The target is the bacterial putative damage-inducible protein DinB.

Target sequence: MSSVSELSKRFREVMLDGLWIANTNFKDQLSDVSWEQAVAKVDSLNTIAMLTFHIHYYIAGIINVFEGGDLEIKDQFSFDLPPIESQQQWEELLNKLWTDSEKFASLLEQIPDSTLDEVFVDEKYGTYRRNIDGMIEHGYYHLGQITLMKKLFEKQINISTP

Starting minibinder sequence: NFFDFDVDVSGMSRNKLKALAIYEMDSLADSREYPGASYDDFKELAQQLEDLFDNADDNEELFKGAKEIFDDFRDEYSQ

The predicted pose of the binder on its target:
């Protein structure tokens, strides 16, 4: 298995269909979240919807580079989630995340292994390998936050419902 | 508990260390060893971790801070 195939498999594990490390993935965790839960606030913590938008924002930014564009990621915009006021709007965001996760993995599989050690856009961003590894790690961190948010909502519901 | 081990975290990815801390909190939230801890206590624990993540200067500080947060929680709410 090539290095890009291993990285693509690891990316799929966190986003779509894996269990290893987190014992879950984004798709499994978000598929049973209602839009009301997705926008629910817990104190000053980011909502599930904000985290979902955030991870997609970075995935889409790296896809643009894979397609020959510039890196147009700006951290100040990474939480500019448009209002979600319906289950349909929430499901549209989720479908965009799944579509672009599949696209990310597919494009990564097409990259020659030698590209992994090449400069990603600019020397200050390091290599393709560093940025793809970073995306996977970034995914696991936010997956953990989402899993935790869901558990807090479960505890709140249990207290309210005898 | 990862945070009870004597581990050199200086070379670890910061996002990986954050994930380990979140998964430890998840474990505490699932445990039945802390019957005195309320929903609000777990919310406070989550907020303490996020504040640590925002303010820690390096992985050593993050590791020590997380360990302290978890140890304080266990001391407060265990029998």
């Amino acid at each position: 298995m090539s290095s890009v195939s291993e990285l693509s498999k690891r990316f799929r594990e966190v986003m779509l269909d894996g269990l290893w490390i987190a014992n879950t993935n984004f798709k499994d965790q978000l598929s049973d979240v209602s839009w009301e839960q997705a926008v629910a606030k817990v104190d000053s913590l980011n909502t599930i919807a904000m985290l979902t938008f955030h991870i997609h924002y970075y995935i889409a930014g790296i896809i643009n580079v894979f397609e020959g564009g510039d890196l147009e990621i700006k951290d100040q915009f990474s939480f500019d989630l448009p209002p979600i006021e319906s289950q349909q709007q929430w499901e549209e965001l989720l479908n965009k995340l799944w579509t672009d996760s599949e696209k990310f993995a597919s494009l990564l599989e097409q990259i020659p292994d030698s590209t992994l050690d090449e400069v990603f856009v600019d020397e200050k961003y390091g290599t393709y390998r560093r940025n793809i590894d970073g995306m996977i790690e970034h995914g696991y961190y936010h997956l953990g936050q989402i899993t935790l948010m869901k558990k807090l909502f479960e505890k709140q519901i249990n207290i309210s419902t005898p | 508990n990862f945070f009870d081990f004597d581990v050199d975290v200086s070379g670890m990815s910061r996002n990986k260390l954050k994930a380990l801390a979140i998964y430890e909190m998840d474990s505490l939230a699932d445990s039945r060893e802390y019957p005195g801890a309320s929903y609000d206590d777990f919310k406070e624990l989550a907020q303490q971790l996020e504040d640590l993540f925002d303010n820690a200067d390096d992985n050593e500080e993050l590791f020590k801070g997380a360990k302290e947060i978890f140890d304080d929680f266990r001391d407060e709410y265990s029998q």

All structures and binding outcomes here are computed predictions, not measurements.

The first design swaps the binder's alanine 46 to valine, and the predicted strength of binding grows sharply. The starting binder cannot be placed reliably on the target, whereas Val46, in the binder's second helix, nestles against target Leu45 and Leu148. Its branched, nonpolar side chain probably gives the helix a foothold between these leucines. This design becomes the current lead.

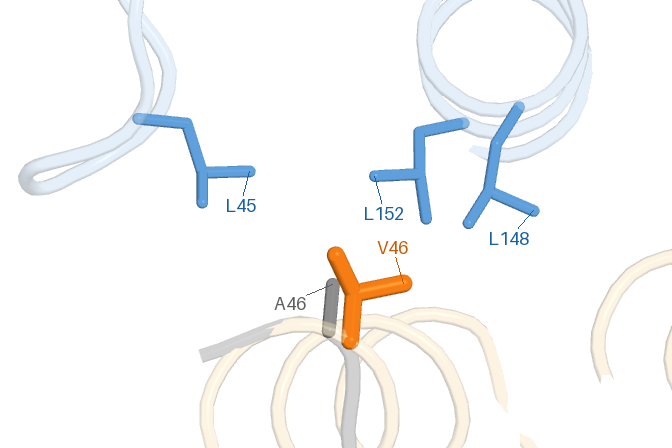
Alanine 46 to valine near target Leu45, Leu148 and Leu152, with the old side chain gray, the new one orange and target residues blue. Each close-up shows one of several predicted models, with close polar atoms joined by dashes; the text follows the consensus of the predictions, so the two can differ.

Once lysine 16 to isoleucine and isoleucine 22 to leucine are made in the first helix, binding is expected to rise far above that of the current lead. Lys16 only grazes target Glu137, while Ile16 rests against both Glu137 and Tyr140. Leu22 keeps its predecessor's target partners, Tyr141, Gly144 and Gln145, and binder Ser13 and Asn15 join the interface. Better nonpolar coverage may be responsible, though neither swap is tested alone. Both carry forward.

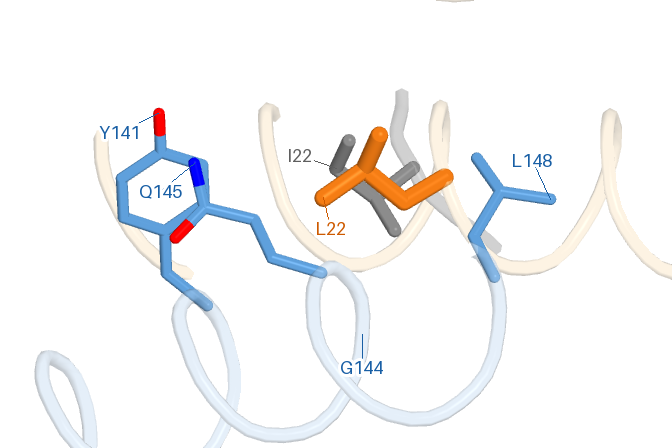
Isoleucine 22 to leucine beside target Tyr141, Gly144, Gln145 and Leu148.

In silico, proline 35 to serine, tyrosine 39 to leucine, lysine 43 to valine and glutamine 47 to tyrosine should together raise affinity. Loop position 35 makes no lasting target contact either way. In the second helix, Leu39 trades target Lys155 for Ile159, and Val43 gives up a salt bridge to target Asp43 but still touches it. Where Gln47 hydrogen-bonds only to target Ser44, Tyr47 bonds to Asp43 and the Ser44 backbone and lies against Leu45. The added packing may outweigh the lost polar contacts, which include those of binder Glu50. All four swaps enter the current lead.

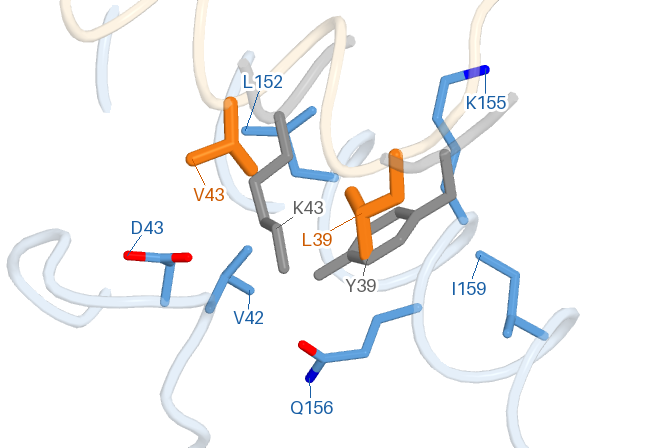
Tyrosine 39 to leucine and lysine 43 to valine, with target Asp43, Leu152, Lys155 and Ile159.

If we introduce valine 46 to isoleucine and phenylalanine 53 to methionine, the model shows looser binding. Ile46 reaches target Leu152 as well as Leu45, but binder Leu39 loses target Ile159. Met53, in the second helix, touches target Tyr141 as Phe53 does. Extra bulk may nudge the helix, or the flexible methionine may pack less well than a ring. The current lead stands.

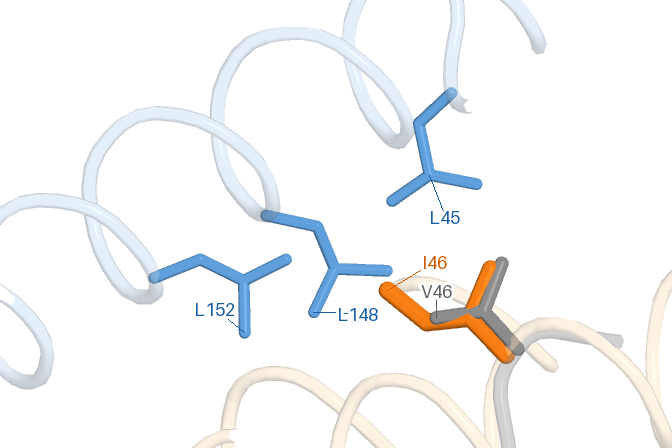
Valine 46 to isoleucine among target Leu45, Leu148 and Leu152.

With asparagine 15 to lysine and phenylalanine 53 to methionine, the complex is predicted to weaken greatly. First-helix position 15 still touches target Glu137, with no salt bridge despite the opposite charges, and position 53 still touches target Tyr141. These contacts do not explain the drop, and both swaps are discarded.

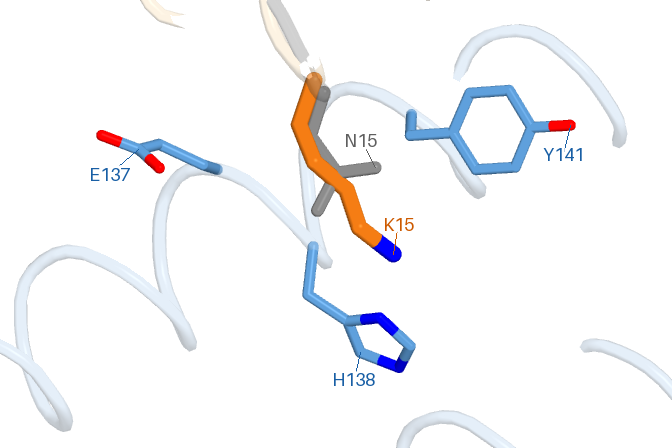
Asparagine 15 to lysine near target Glu137, His138 and Tyr141.

For the design combining serine 13 to methionine, asparagine 15 to tyrosine, isoleucine 16 to leucine and tyrosine 47 to threonine, computed binding strength shrinks drastically. No reliable bound arrangement emerges. In the current lead, the first three positions gather around target Glu137 while Tyr47 holds the target loop at Asp43. Disturbing both sites at once may be too much.

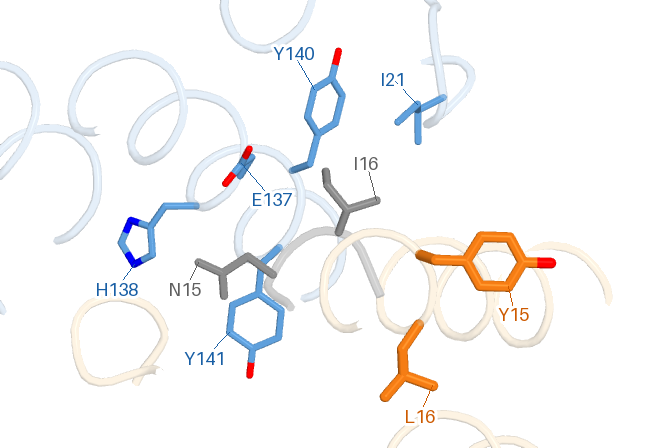
Asparagine 15 to tyrosine and isoleucine 16 to leucine, laid onto the earlier design's pose near target Ile21, Glu137 and Tyr140.

When alanine 19 to leucine is considered alone, binding is expected to fall far below that of the current lead. Both side chains touch target Tyr140 from the first helix. However, binder Tyr23 loses its hydrogen bond to the Tyr140 backbone and its contact with target Gly144, bonding to the target Ala22 backbone instead. Leucine seems too large here and probably displaces this neighbor.

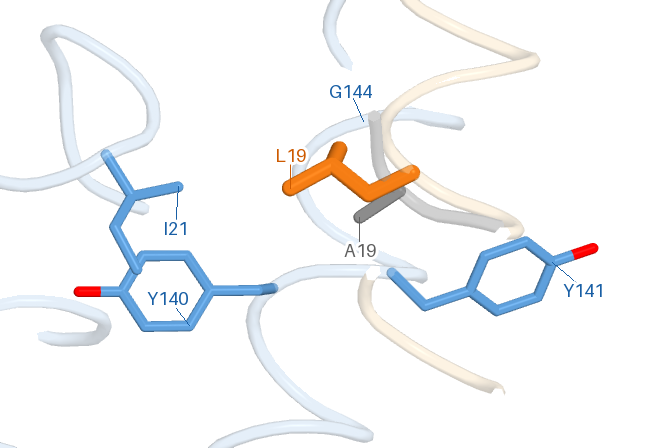
Alanine 19 to leucine beside target Tyr140, Tyr141 and Gly144.

Serine 13 to histidine should, by calculation, lower affinity. Either residue at this loop position touches target Glu137 and hydrogen-bonds to it, so the contacts offer no explanation. The compact serine, which is retained, may simply fit the loop better.

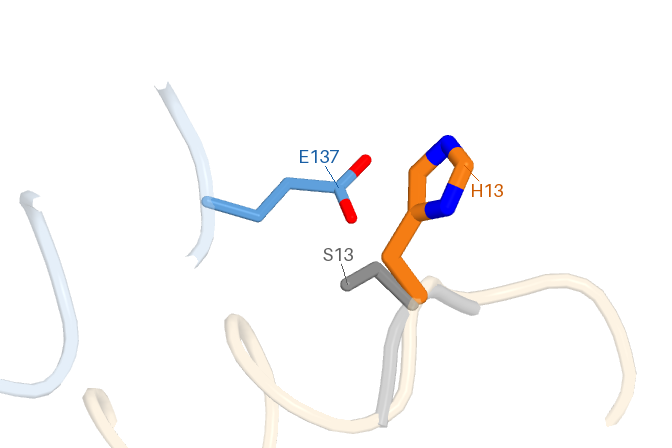
Serine 13 to histidine next to target Glu137.

If we swap serine 13 to asparagine, asparagine 15 to glutamine, leucine 22 to isoleucine and aspartate 26 to methionine, we see much looser modelled binding. Positions 13 and 15 keep their contacts with target Glu137, and Ile22 trades target Gln145 for Leu148. In the first helix, Met26 adds packing on target Thr147 and Leu148 but forfeits the salt bridge to Lys151. Binder Ile16, Leu39 and Tyr47 each lose a contact, suggesting a wider shift that cannot be pinned on one swap.

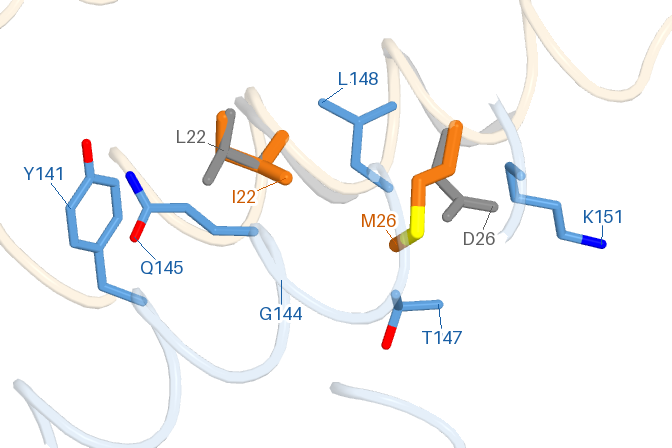
Leucine 22 to isoleucine and aspartate 26 to methionine along target Gly144, Gln145, Leu148 and Lys151.

After alanine 19 to glycine and aspartate 26 to alanine, the predicted complex holds about as well as before. Gly19 merely brushes target Tyr140, and Ala26 exchanges the salt bridge with target Lys151 for packing on Thr147 and Leu148. That bridge appears dispensable, although gains and losses may be cancelling. The current lead is unchanged.

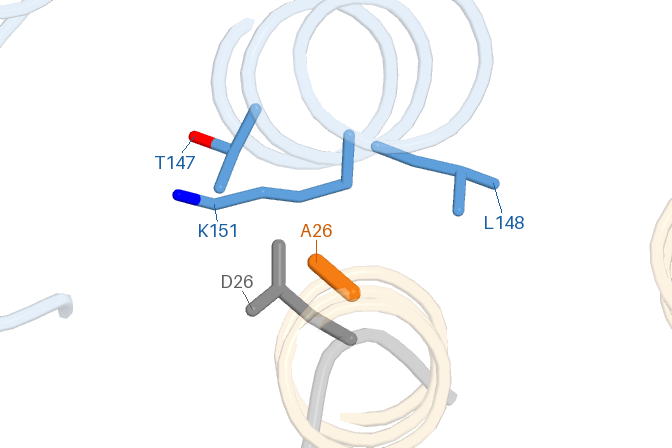
Aspartate 26 to alanine near target Thr147, Leu148 and Lys151.

For serine 13 to threonine, tyrosine 23 to asparagine, phenylalanine 42 to tyrosine and phenylalanine 53 to leucine, predicted binding strength shrinks steeply. Thr13 lacks serine's hydrogen bond to target Glu137. Asn23 scarcely reaches target Ile21 and Ala22, losing the tyrosine's contact with Gly144 and its bond to the Tyr140 backbone. Second-helix Tyr42 adds target Leu152 to its Lys155 contact, and Leu53 stays on target Tyr141. The losses at 13 and 23 are plausible causes.

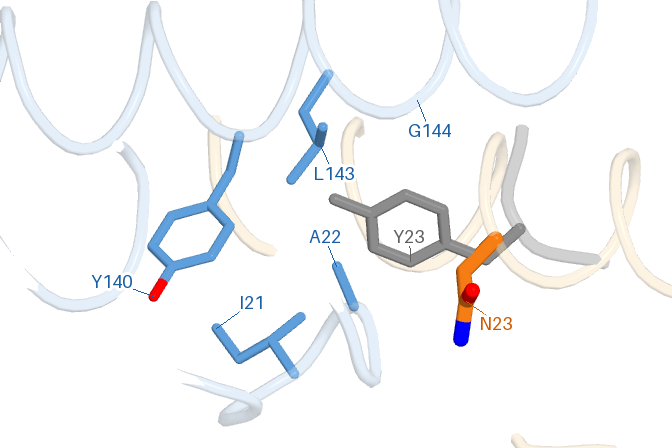
Tyrosine 23 to asparagine with target Ile21, Ala22, Tyr140 and Gly144.

Once asparagine 15 to aspartate, isoleucine 16 to valine, aspartate 30 to glutamate and phenylalanine 53 to asparagine are combined, binding is expected to decrease heavily. Asp15 puts a negative charge beside target Glu137, the shorter Val16 loses target Ile21 and Tyr140, and Asn53 hardly meets target Tyr141. First-helix Glu30 preserves the salt bridge to target Lys151. Repulsion and thinner packing could both contribute.

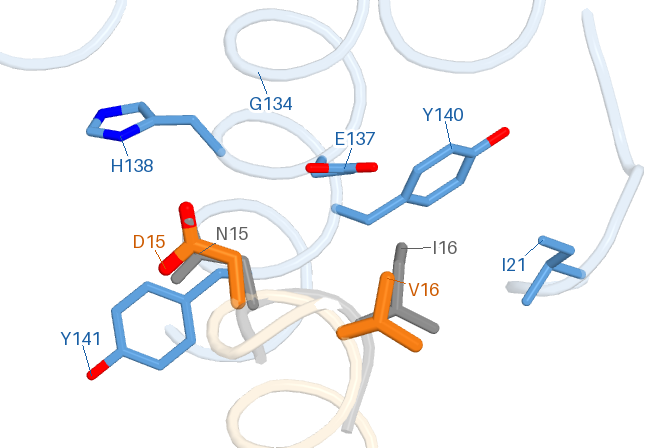
Asparagine 15 to aspartate and isoleucine 16 to valine near target Ile21, Glu137, His138 and Tyr140.

In silico, lysine 18 to arginine and phenylalanine 42 to tyrosine should leave affinity roughly unaltered. First-helix position 18 still leans on target Tyr141 and position 42 on target Lys155, as befits conservative swaps, though binder Asp30 loses its salt bridge. Neither swap is adopted.

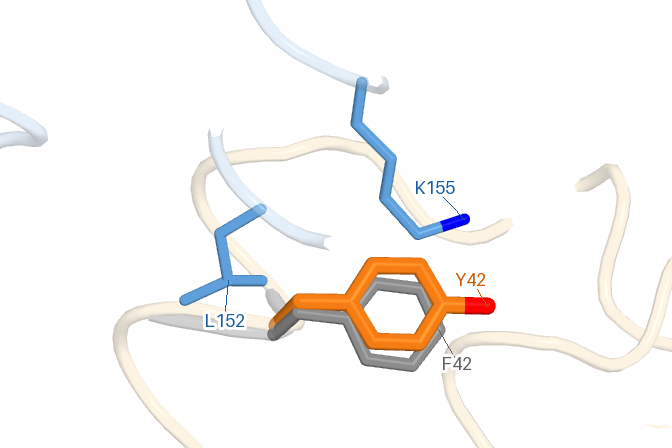
Phenylalanine 42 to tyrosine beside target Leu152 and Lys155.

If we introduce isoleucine 16 to alanine and tyrosine 47 to serine, the prediction is far looser binding. Ala16 has no lasting target contact, and Ser47 only skims target Asp43, without the tyrosine's hydrogen bonds and packing. Binder Glu50 regains bonds to target Tyr141 and Gln145, but these apparently cannot replace two substantial side chains.

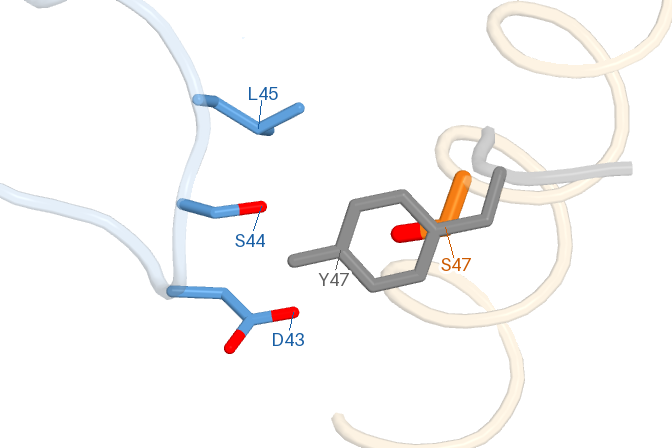
Tyrosine 47 to serine near target Asp43, Ser44 and Leu45.

Owing to aspartate 26 to asparagine and phenylalanine 42 to leucine, the modelled complex strengthens. In place of a salt bridge to target Lys151, Asn26 hydrogen-bonds to Thr147, Lys151 and the backbones of Gly144 and Leu148. An amide can both donate and accept hydrogen bonds, which may suit this site better than a carboxylate. Leu42 adds nonpolar contact with target Leu152 while keeping Lys155. The pair shares the credit and joins the current lead.

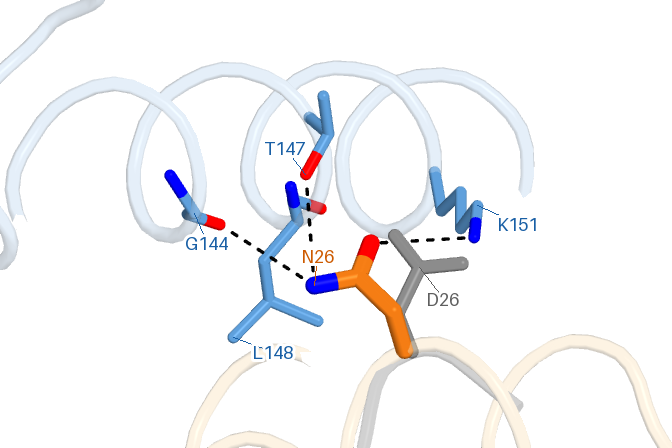
Aspartate 26 to asparagine among target Gly144, Thr147, Leu148 and Lys151.

For alanine 19 to glycine with tyrosine 23 to phenylalanine, the computed strength of binding shrinks. Gly19 withdraws from target Tyr140. Phe23 adds contact with target Leu143 but has no hydroxyl to bond to the Tyr140 backbone. Since Gly19 is tolerated alongside Ala26, the missing hydroxyl is the likelier cause, though it is not tested alone.

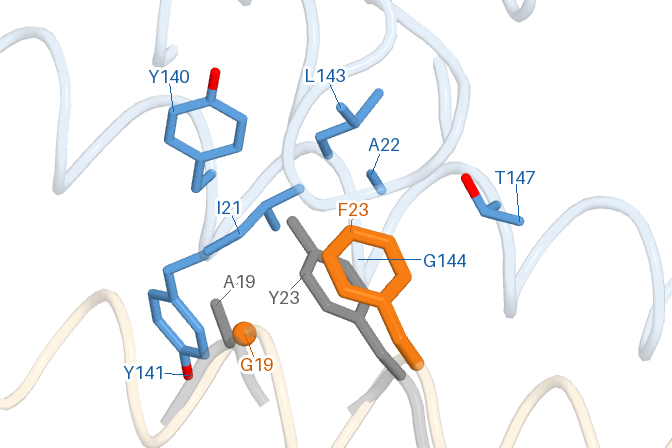
Tyrosine 23 to phenylalanine and alanine 19 to glycine near target Ala22, Tyr140, Leu143 and Gly144.

The best design overall is therefore the one that adds Asn26 and Leu42 to Ile16, Leu22, Ser35, Leu39, Val43, Val46 and Tyr47. It has a confidently modelled interface and is predicted to bind far better than the starting binder.

Final sequence: NFFDFDVDVSGMSRNILKALALYEMNSLADSREYSGASLDDLVELVYQLEDLFDNADDNEELFKGAKEIFDDFRDEYSQ

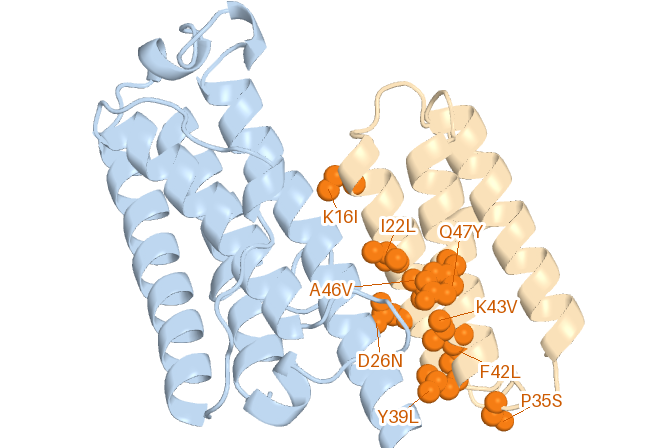
The whole final complex, with the target pale blue, the binder pale orange and side chains that differ from the start as orange spheres.

Against this target, the predictions favor two helices carrying closely fitted nonpolar side chains and a few well-placed hydrogen bonds. The clearest single-swap preferences are valine over alanine at binder position 46, near target Leu45, a small residue at 19 against target Tyr140, and serine over histidine at 13 beside target Glu137.

Combined swaps suggest the rest. Binder Ile16, Leu22 and Phe53 cover the patch around target Tyr140 and Tyr141, while Leu39 and Leu42 meet target Leu152. Tyrosines at 23 and 47 supply both a ring and a hydrogen bond, and a neutral amide at 26 suits target Thr147 and Lys151. The predictions argue against bulk at 19, and more tentatively against charge at 15, smaller side chains at 16 and 47, and losing the ring at 53 or the hydroxyl at 23.